Changes to an antibody Fv against Streptococcus thermophilus str0998

The site on UPF0223 protein str0998 poses a mixed chemical problem. Its helices present leucine and phenylalanine close to glutamates, while its loops offer aromatic rings and exposed backbone. An antibody has to cover the nonpolar surface without leaving polar groups short of partners. All structures and binding effects here are computed estimates, untested by experiment.

Target: MTKGNYSYPLDPSWSTEEITTVLHFLSQVEKAYESKVDRDQLLEAYKAFKTVVPGKASEKQLDKAFQEASGFSTYQAVRAAKAKEKGFVTLGK

Starting Fv: VH: QVQLVQSGAEVKKPGASVKVSCKAFGYTFRFGYIHWVRQAPGQGLEWVGWILINNGNTNYAQKFQGRVTMTRDTSISTAYMELSRLRSDDTAVYYCARVGFVFGDNTIWGQGTMVTVSS VL: DIQMTQSPSSVSASVGDRVTIACRASESIIPFLNWYQQRPGKAPQLLIYAASFLQSGVPSRFSGSGSGTDFTLTINSLQPEDFATYYCQQTFYLPETFGGGTKLEIK

Structure prediction before any mutation:
Amino acid sequence: MTKGNYSYPLDPSWSTEEITTVLHFLSQVEKAYESKVDRDQLLEAYKAFKTVVPGKASEKQLDKAFQEASGFSTYQAVRAAKAKEKGFVTLGK
Amino acid sequence: QVQLVQSGAEVKKPGASVKVSCKAFGYTFRFGYIHWVRQAPGQGLEWVGWILINNGNTNYAQKFQGRVTMTRDTSISTAYMELSRLRSDDTAVYYCARVGFVFGDNTIWGQGTMVTVSS
Amino acid sequence: DIQMTQSPSSVSASVGDRVTIACRASESIIPFLNWYQQRPGKAPQLLIYAASFLQSGVPSRFSGSGSGTDFTLTINSLQPEDFATYYCQQTFYLPETFGGGTKLEIK
């Protein structure tokens, strides 16, 4: 968390493009909880996210902070998407 | 389709309170923000505050602190904004808007509720 | 509070014209800027989020650019339905703040 409205960490060393890439992935995870998200779109966003956050430890730290702030789990969203061959991921009730 | 439907217009006297409702349709009303934004006649948009549906936490613009209360009832997919100690310069259309947690993408606005405060 | 300065306050243009509207933040808001269109008597509608992302269902003649403090909304080949008031909004700092609006009128 760097400032203002956002309560999860944004890395201050990221470029605007890197921040946008990370936030795009997180928004796909949010869609899975709030409504639904296309499985392939989520995994494509995750692949781009991994170019910014390649380390497993850093990814886990970001997932934990994001889940504490939002209630959304990036891990569960990606896991659900990988378990499907096609279609939508839905994690909300 | 995602839709927010607000309660009807209100006419109030100075010193009274008003409570505007905002009922959500077409998405899971468990996560994200409902923002309240007002617009005085012929004027621009003014942010009043938000409520985070997840836990009921709120944030209000300083000028409304102490006079505004935002709540939600997830069992009926409805958010509320109550504004007390009304004065004539509170006359405005009050909008609710569903705003996503991350980017604010897919922001959807209610139709607005006119609140008129006159003596 | 973050001041959002919108320019121009109004612009007259013809159908088919290209129009550019500017929005400046008093401090860096990174890409956390939205653009809204408001037709008379209607609620605002989201056009652009995070400076440059087109909201689903918005025609491709709308585009946004910028980061930091200086942002631009561009409307290519104006259509009759585009004559409206446009607002920018920063969403990075609390309280969230809007620009003063730009009224786009038919010439």

Numbering is sequential along each chain. At the start, VH Phe101, Val102 and Phe103 of CDR-H3 lie against the target helices, and CDR-L3 meets the target's N-terminal loop. Each mutant is made from the template, the best design so far.

VH Phe103Arg replaces a ring that rests on target Thr20, Leu23, His24 and Ser27. The change is predicted to reduce affinity relative to the template. The pose shifts, and arginine forms a salt bridge with target Glu34, which apparently does not repay the lost packing.

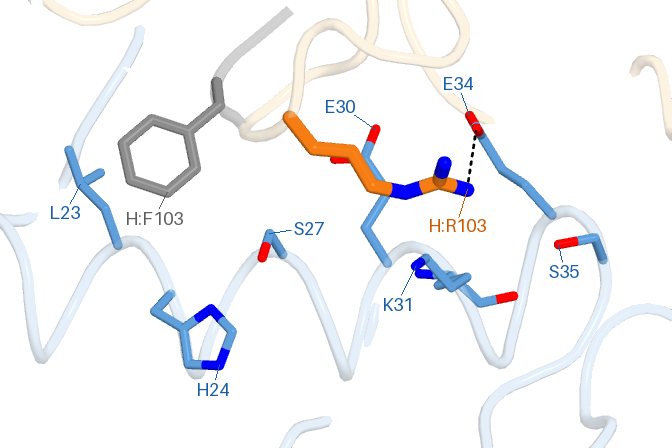
VH Phe103Arg near target Leu23, Ser27 and Glu34, with the old side chain gray, the new one orange and target residues blue. Only one of the repeated predictions is pictured each time, with dashes for its possible hydrogen bonds; a bond that most other predictions lack is treated as absent in the text.

VH Phe101Pro is tried together with VH Phe103Arg. Phe101 contacts target Tyr8, Phe66, Ala69 and Ser70, and its backbone hydrogen-bonds to Glu30. Computed binding comes out weaker than for the template. Proline touches only target Glu30 and Ser70, while arginine pairs with Glu30. Removing both rings probably costs too much nonpolar contact.

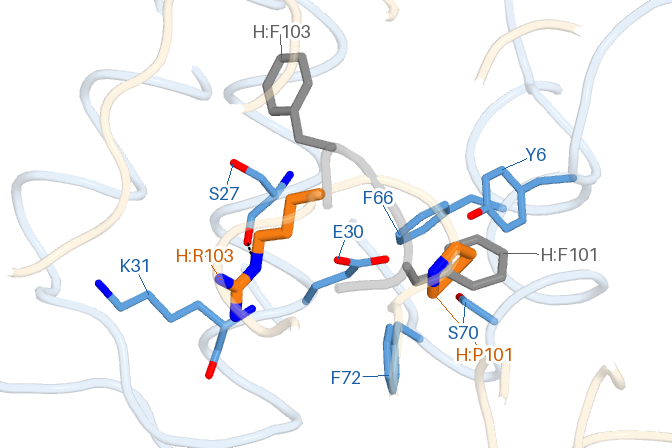
VH Phe101Pro and Phe103Arg with target Glu30, Phe66 and Ser70.

The next mutant combines VH Phe31Tyr, Asn54Tyr and Gly100Pro with VL Phe92Leu. In VH, Phe31 touches target Phe72, Asn54 bonds to the Ser70 backbone and Gly100 grazes Glu30; VL Phe92 meets target Lys3, Asn5 and Tyr6. The set likely favors complex formation in the model and becomes the template. Tyr31 spans target Tyr33, Gly71 and Phe72, Tyr54 covers Ser70 and Gly71, and Leu92 makes backbone hydrogen bonds with Ser7. Pro100 stays marginal. Broader loop coverage may help, but no single change is isolated.

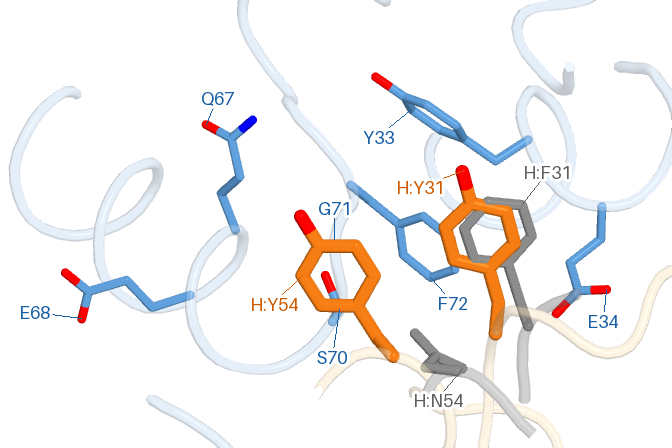
VH Phe31Tyr and Asn54Tyr with target Tyr33, Ser70, Gly71 and Phe72.

VH Val102Thr puts a hydroxyl on a side chain lying among target Leu23, Leu26, Ser27 and Phe66. The mutant is expected to bind about as tightly as the template, which is kept. Threonine retains most of the packing and hydrogen-bonds to target Glu30, perhaps offsetting the cost of burying a polar group.

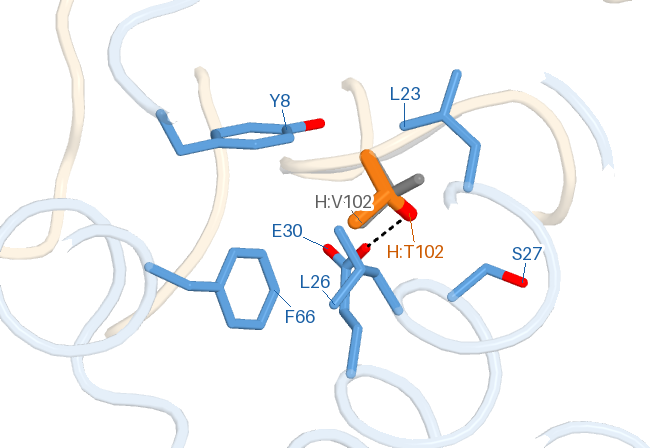
VH Val102Thr with target Leu26, Glu30 and Phe66.

VH Tyr31Phe and Tyr54Asn restore the starting residues where the tyrosines cover target Tyr33 and Ser70 through Phe72. This mutant is predicted to associate less readily than the template. Phe31 still reaches target Tyr33 and Phe72, but Asn54 trades packing for a bond to the Ser70 backbone. At least one of the tyrosines appears to contribute, and both stay.

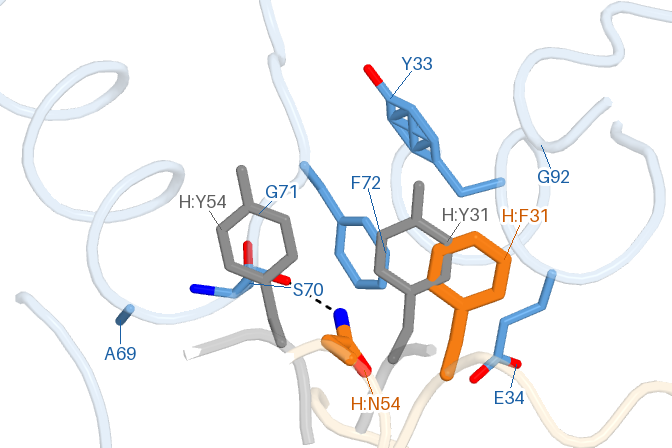
VH Tyr31Phe and Tyr54Asn with target Tyr33, Ser70 and Phe72.

VH Asn55Met and Asp105Tyr come with VL Phe32Val and Tyr93Ala. Asn55 bonds to the target Glu68 backbone, and Asp105 grazes Lys31. Phe32 covers target Tyr8, Ile19 and Leu23, and Tyr93 meets Gly4 and Tyr6. The set is predicted to reduce affinity. In a shifted pose, Tyr105 gains target Glu30, Lys31 and Glu34, but Met55 finds no lasting partner and both smaller VL residues lose contact. Those losses plausibly outweigh the gain.

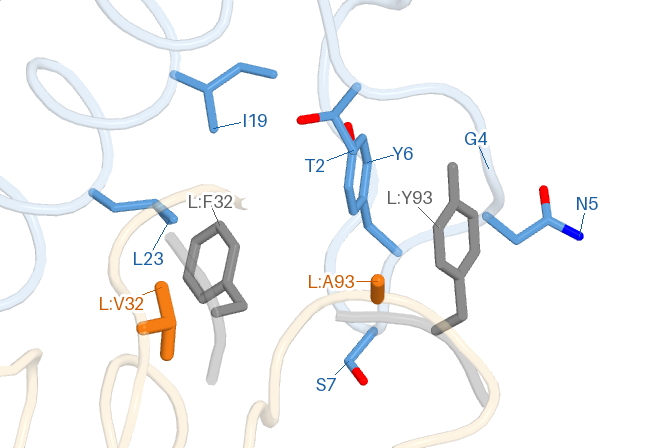
VL Tyr93Ala and Phe32Val with target Gly4, Tyr6, Ile19 and Leu23.

VH Phe103Arg is now paired with VL Pro31Phe. Here Phe103 lies on target Leu23 and Ser27, and Pro31 only brushes Thr20. Modelled binding comes out stronger, and both changes enter the template. Arg103 lies against target Glu30 and bonds to it through its backbone, VL Phe31 sits on target Thr16, and VL Phe32 gains target Leu10. Since arginine alone fares worse in the starting design, the gain may come from the new ring or from the altered background.

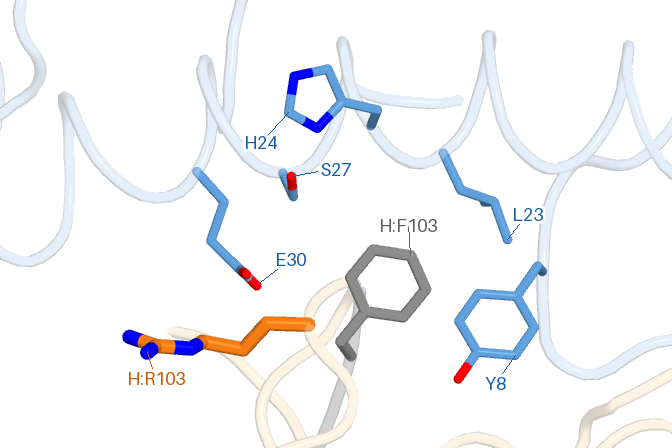
VH Phe103Arg with target Leu23, Ser27 and Glu30.

VH Asn57Lys and Phe101Pro alter a residue with no stable contact and the ring lying on target Phe66, Ala69 and Ser70. The mutant is predicted to bind far more loosely than the template. Lys57 also finds no partner, while Pro101 meets target Tyr8, Ser70 and Phe72 but loses Phe66 and the backbone bond to Glu30. Proline, lacking both an aromatic ring and an amide hydrogen, is the likelier cause, though it is not isolated here.

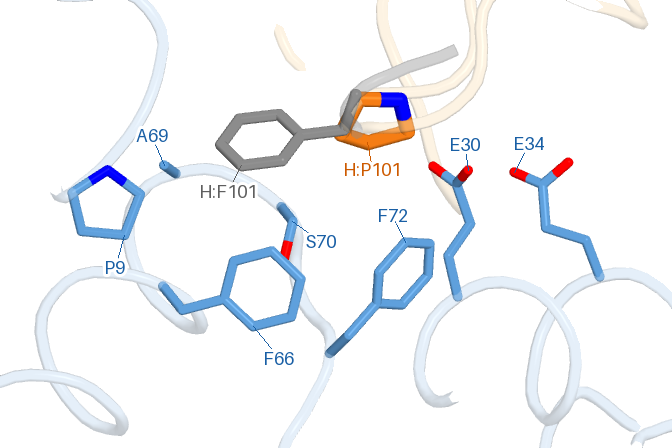
VH Phe101Pro with target Glu30, Phe66, Ser70 and Phe72.

VH Leu52Asn, at a residue that scarcely reaches target Ala69, is combined with VH Phe101Pro, again taking the ring off target Phe66. The pair likely disfavors complex formation in the model. Asn52 bonds to the target Ala69 backbone, but Pro101 touches only Phe72. The new bond seems unable to cover the loss in CDR-H3.

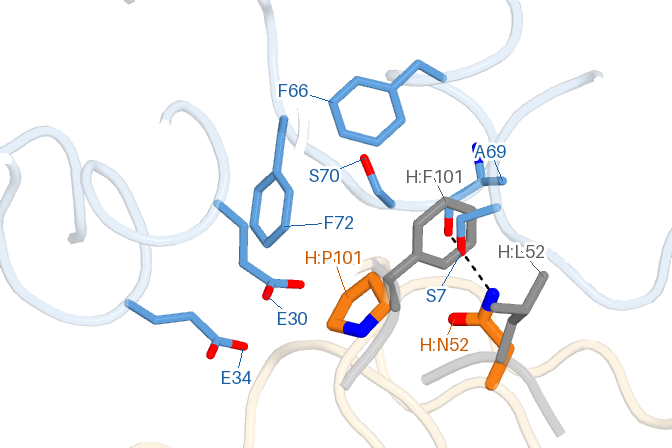
VH Phe101Pro and Leu52Asn with target Phe66, Ala69 and Phe72.

VH Tyr54Ile and Asn55Gln change the ring over target Ser70 and Gly71 and the amide bonded to the Glu68 backbone. The mutant is expected to associate about as readily as the template and is not carried forward. Isoleucine rests on target Ala69 and Ser70, while glutamine keeps the bond and adds packing on Glu68 and Ala69. Aliphatic bulk may substitute for the ring, at least beside glutamine.

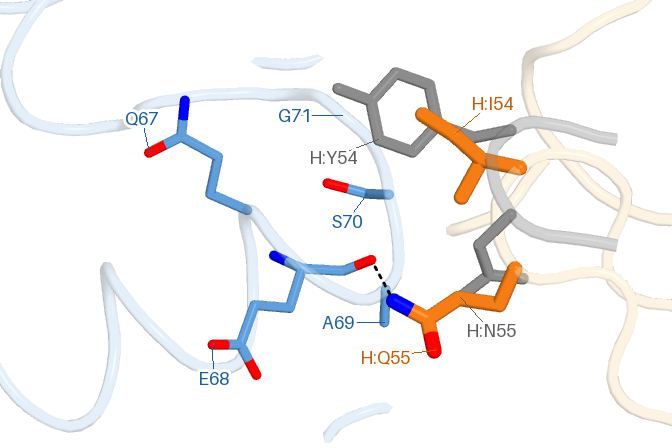
VH Tyr54Ile and Asn55Gln with target Glu68 through Gly71.

VH Tyr54Asn and Arg103Phe are joined by VL Thr91Asn and Glu96Ile. Tyr54 covers target Ser70 and Gly71, Arg103 meets Glu30, and both VL residues hydrogen-bond to target Ser7. The set is predicted to reduce affinity greatly. Asn54 bonds to the target Ser70 backbone, Phe103 returns to Leu23, His24 and Ser27, Asn91 bonds to Tyr8, and Ile96 hardly reaches Ser7. A loosened hold on both target loops may be responsible, but the blame cannot be divided.

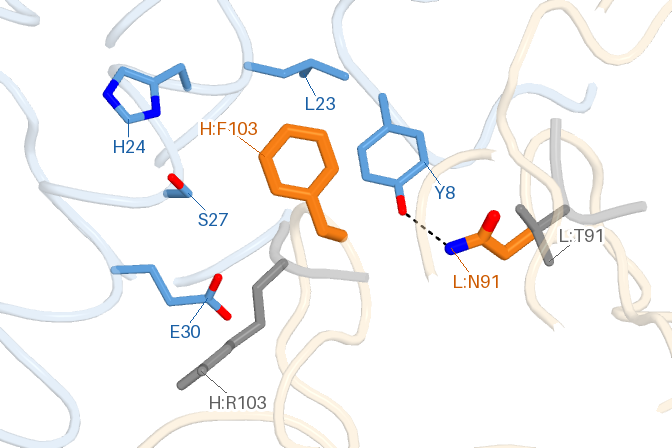
VH Arg103Phe and VL Thr91Asn with target Tyr8, Leu23 and Glu30.

VH Asn55Ile and VL Phe32Lys replace the amide bonded to the target Glu68 backbone and the ring on target Tyr8, Leu10, Ile19 and Leu23. Computed binding comes out far weaker than for the template. The complex cannot be placed reliably, so the new contacts are unknown. A charge facing that nonpolar patch is a plausible cause, as is the missing amide.

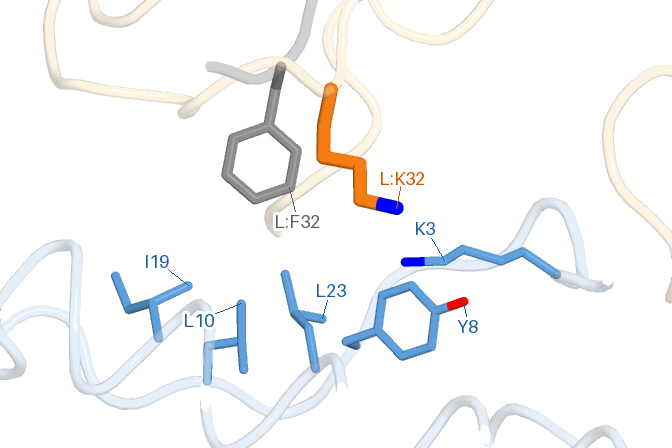
VL Phe32Lys with target Tyr8, Leu10, Ile19 and Leu23.

VH Leu52Asn alone replaces the leucine that skims target Ala69. The mutant is predicted to bind slightly more tightly and becomes the template. Asparagine bonds to the target Ala69 backbone, probably a better use of the position, although some contacts elsewhere lapse. This also points to proline as the liability in the earlier pairing with Leu52Asn.

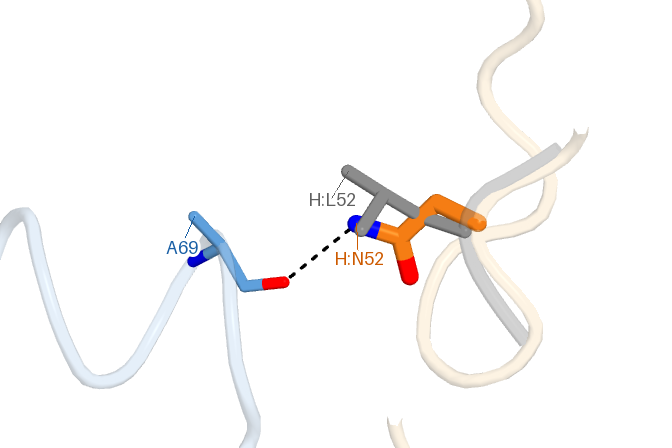
VH Leu52Asn with target Ala69.

VL Thr91Ser removes a methyl group from a residue whose backbone bonds to target Ser7. The change likely leaves modelled complex formation about the same, and threonine stays. Serine makes the same backbone bond, suggesting that the methyl matters little.

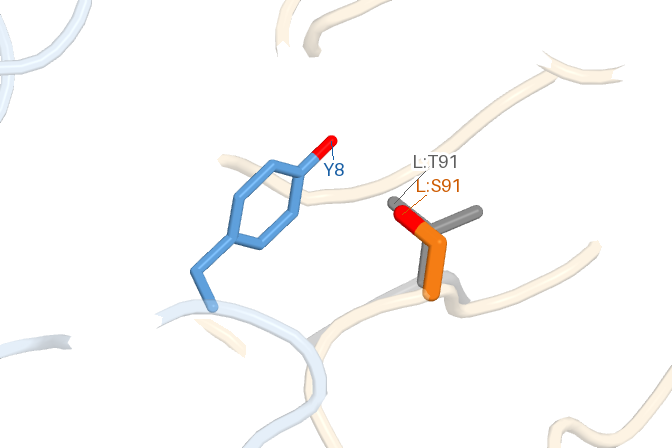
VL Thr91Ser with target Tyr8.

VH Tyr54Asn, on its own, takes the ring off target Ser70 and Gly71. The mutant is expected to associate slightly less readily than the template. Asparagine still touches target Ser70 and bonds to the backbone of Glu68 and Ala69, which may recover much of what the ring supplies.

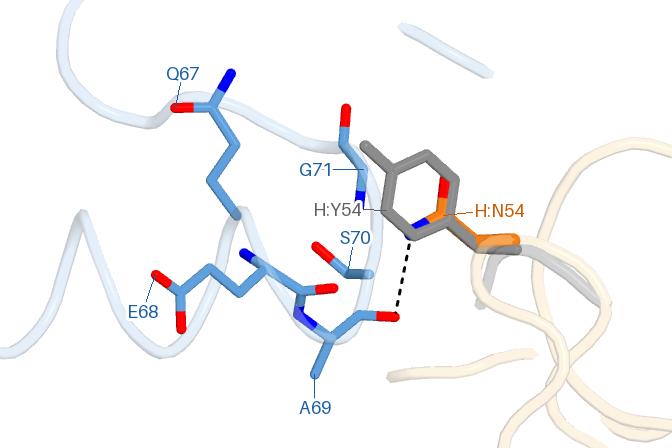
VH Tyr54Asn with target Glu68 through Gly71.

VL Phe32Leu puts a smaller nonpolar residue where the ring spans target Tyr8, Leu10, Ile19 and Leu23. The change is predicted to reduce affinity relative to the template. Leucine reaches only target Tyr8, so hydrophobicity without the ring's breadth seems insufficient.

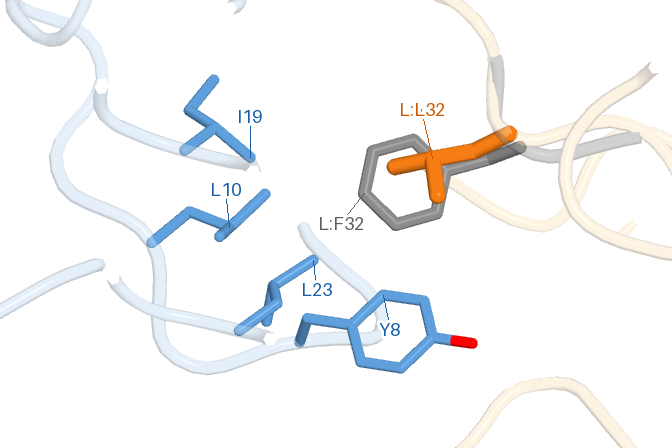
VL Phe32Leu with target Tyr8, Leu10, Ile19 and Leu23.

VH Phe101Pro is paired with VL Thr91Ser. Phe101 holds target Glu30, Phe66, Ala69 and Ser70, and Thr91 bonds to target Ser7. Modelled binding comes out weaker than for the template. Proline touches target Ser70 and Phe72, the Ser91 backbone bond moves to target Asn5, and VL Phe32 loses target Tyr8 and Ile19. Because Thr91Ser alone is about neutral, proline is the probable cause.

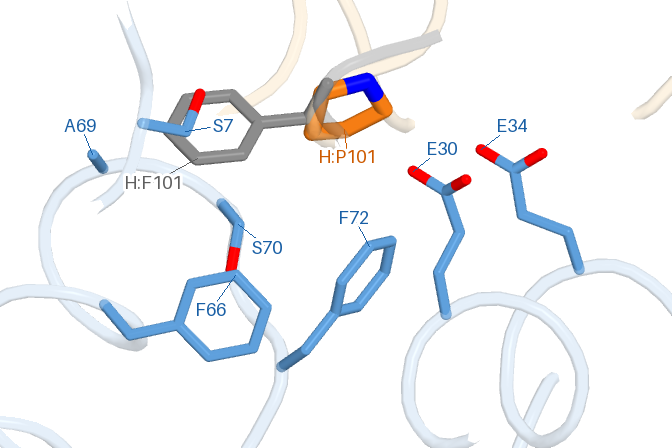
VH Phe101Pro with target Glu30, Phe66, Ala69 and Phe72.

VH Tyr54Ser swaps the ring over target Ser70 and Gly71 for a small polar side chain. The mutant is predicted to bind far more loosely, and the template stands. Serine only grazes those residues, apparently supplying neither the packing of tyrosine or isoleucine nor the hydrogen bonds of asparagine.

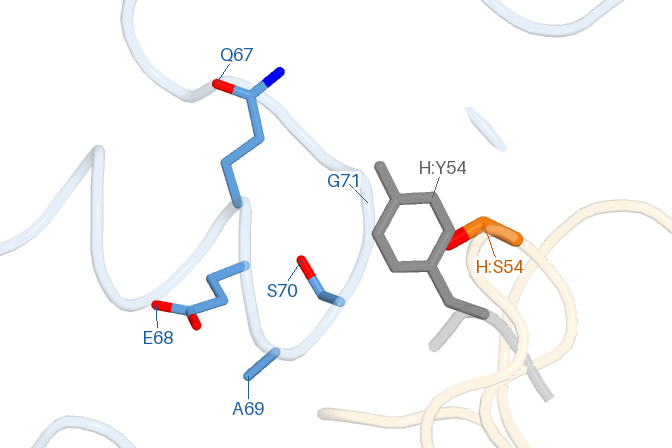
VH Tyr54Ser with target Ala69, Ser70 and Gly71.

The best design carries VH Phe31Tyr, Leu52Asn, Asn54Tyr, Gly100Pro and Phe103Arg, with VL Pro31Phe and Phe92Leu. Its predicted binding is far better than that of the starting Fv, and its interface is modelled with confidence.

Final Fv: VH: QVQLVQSGAEVKKPGASVKVSCKAFGYTFRYGYIHWVRQAPGQGLEWVGWINIYNGNTNYAQKFQGRVTMTRDTSISTAYMELSRLRSDDTAVYYCARVPFVRGDNTIWGQGTMVTVSS VL: DIQMTQSPSSVSASVGDRVTIACRASESIIFFLNWYQQRPGKAPQLLIYAASFLQSGVPSRFSGSGSGTDFTLTINSLQPEDFATYYCQQTLYLPETFGGGTKLEIK

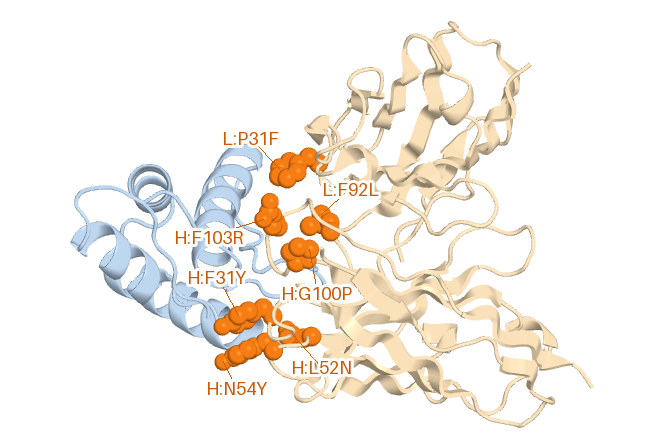
The whole final complex, with the target pale blue, the Fv pale orange and side chains that differ from the start as orange spheres.

The predictions favor nonpolar side chains on the target's hydrophobic patches. VH Phe101 lies on target Phe66, Ala69 and Ser70, and VL Phe32 bridges target Tyr8, Leu10, Ile19 and Leu23. A compact valine or threonine at VH 102 fits beside target Leu26. The backbone of VH 101 to 103 hydrogen-bonds to target Glu30, and VH Arg98 pairs with target Glu34. Arginine at VH 103 is supported only in company with VL Phe31, which rests on target Thr16.

Along the target loop from Ala69 to Phe72, the predictions favor an amide at VH 52 to bond the backbone and bulk at VH 54, with VH Tyr31 alongside. At the target's N-terminal loop, they favor keeping the CDR-L3 hydrogen bonds to Asn5 and Ser7, made by backbone and by VL Glu96, with threonine or serine at VL 91. They argue against proline at VH 101, serine at VH 54 and a smaller side chain at VL 32, and, less certainly, against a charge at VL 32 or a nonpolar residue in place of the VH 55 amide.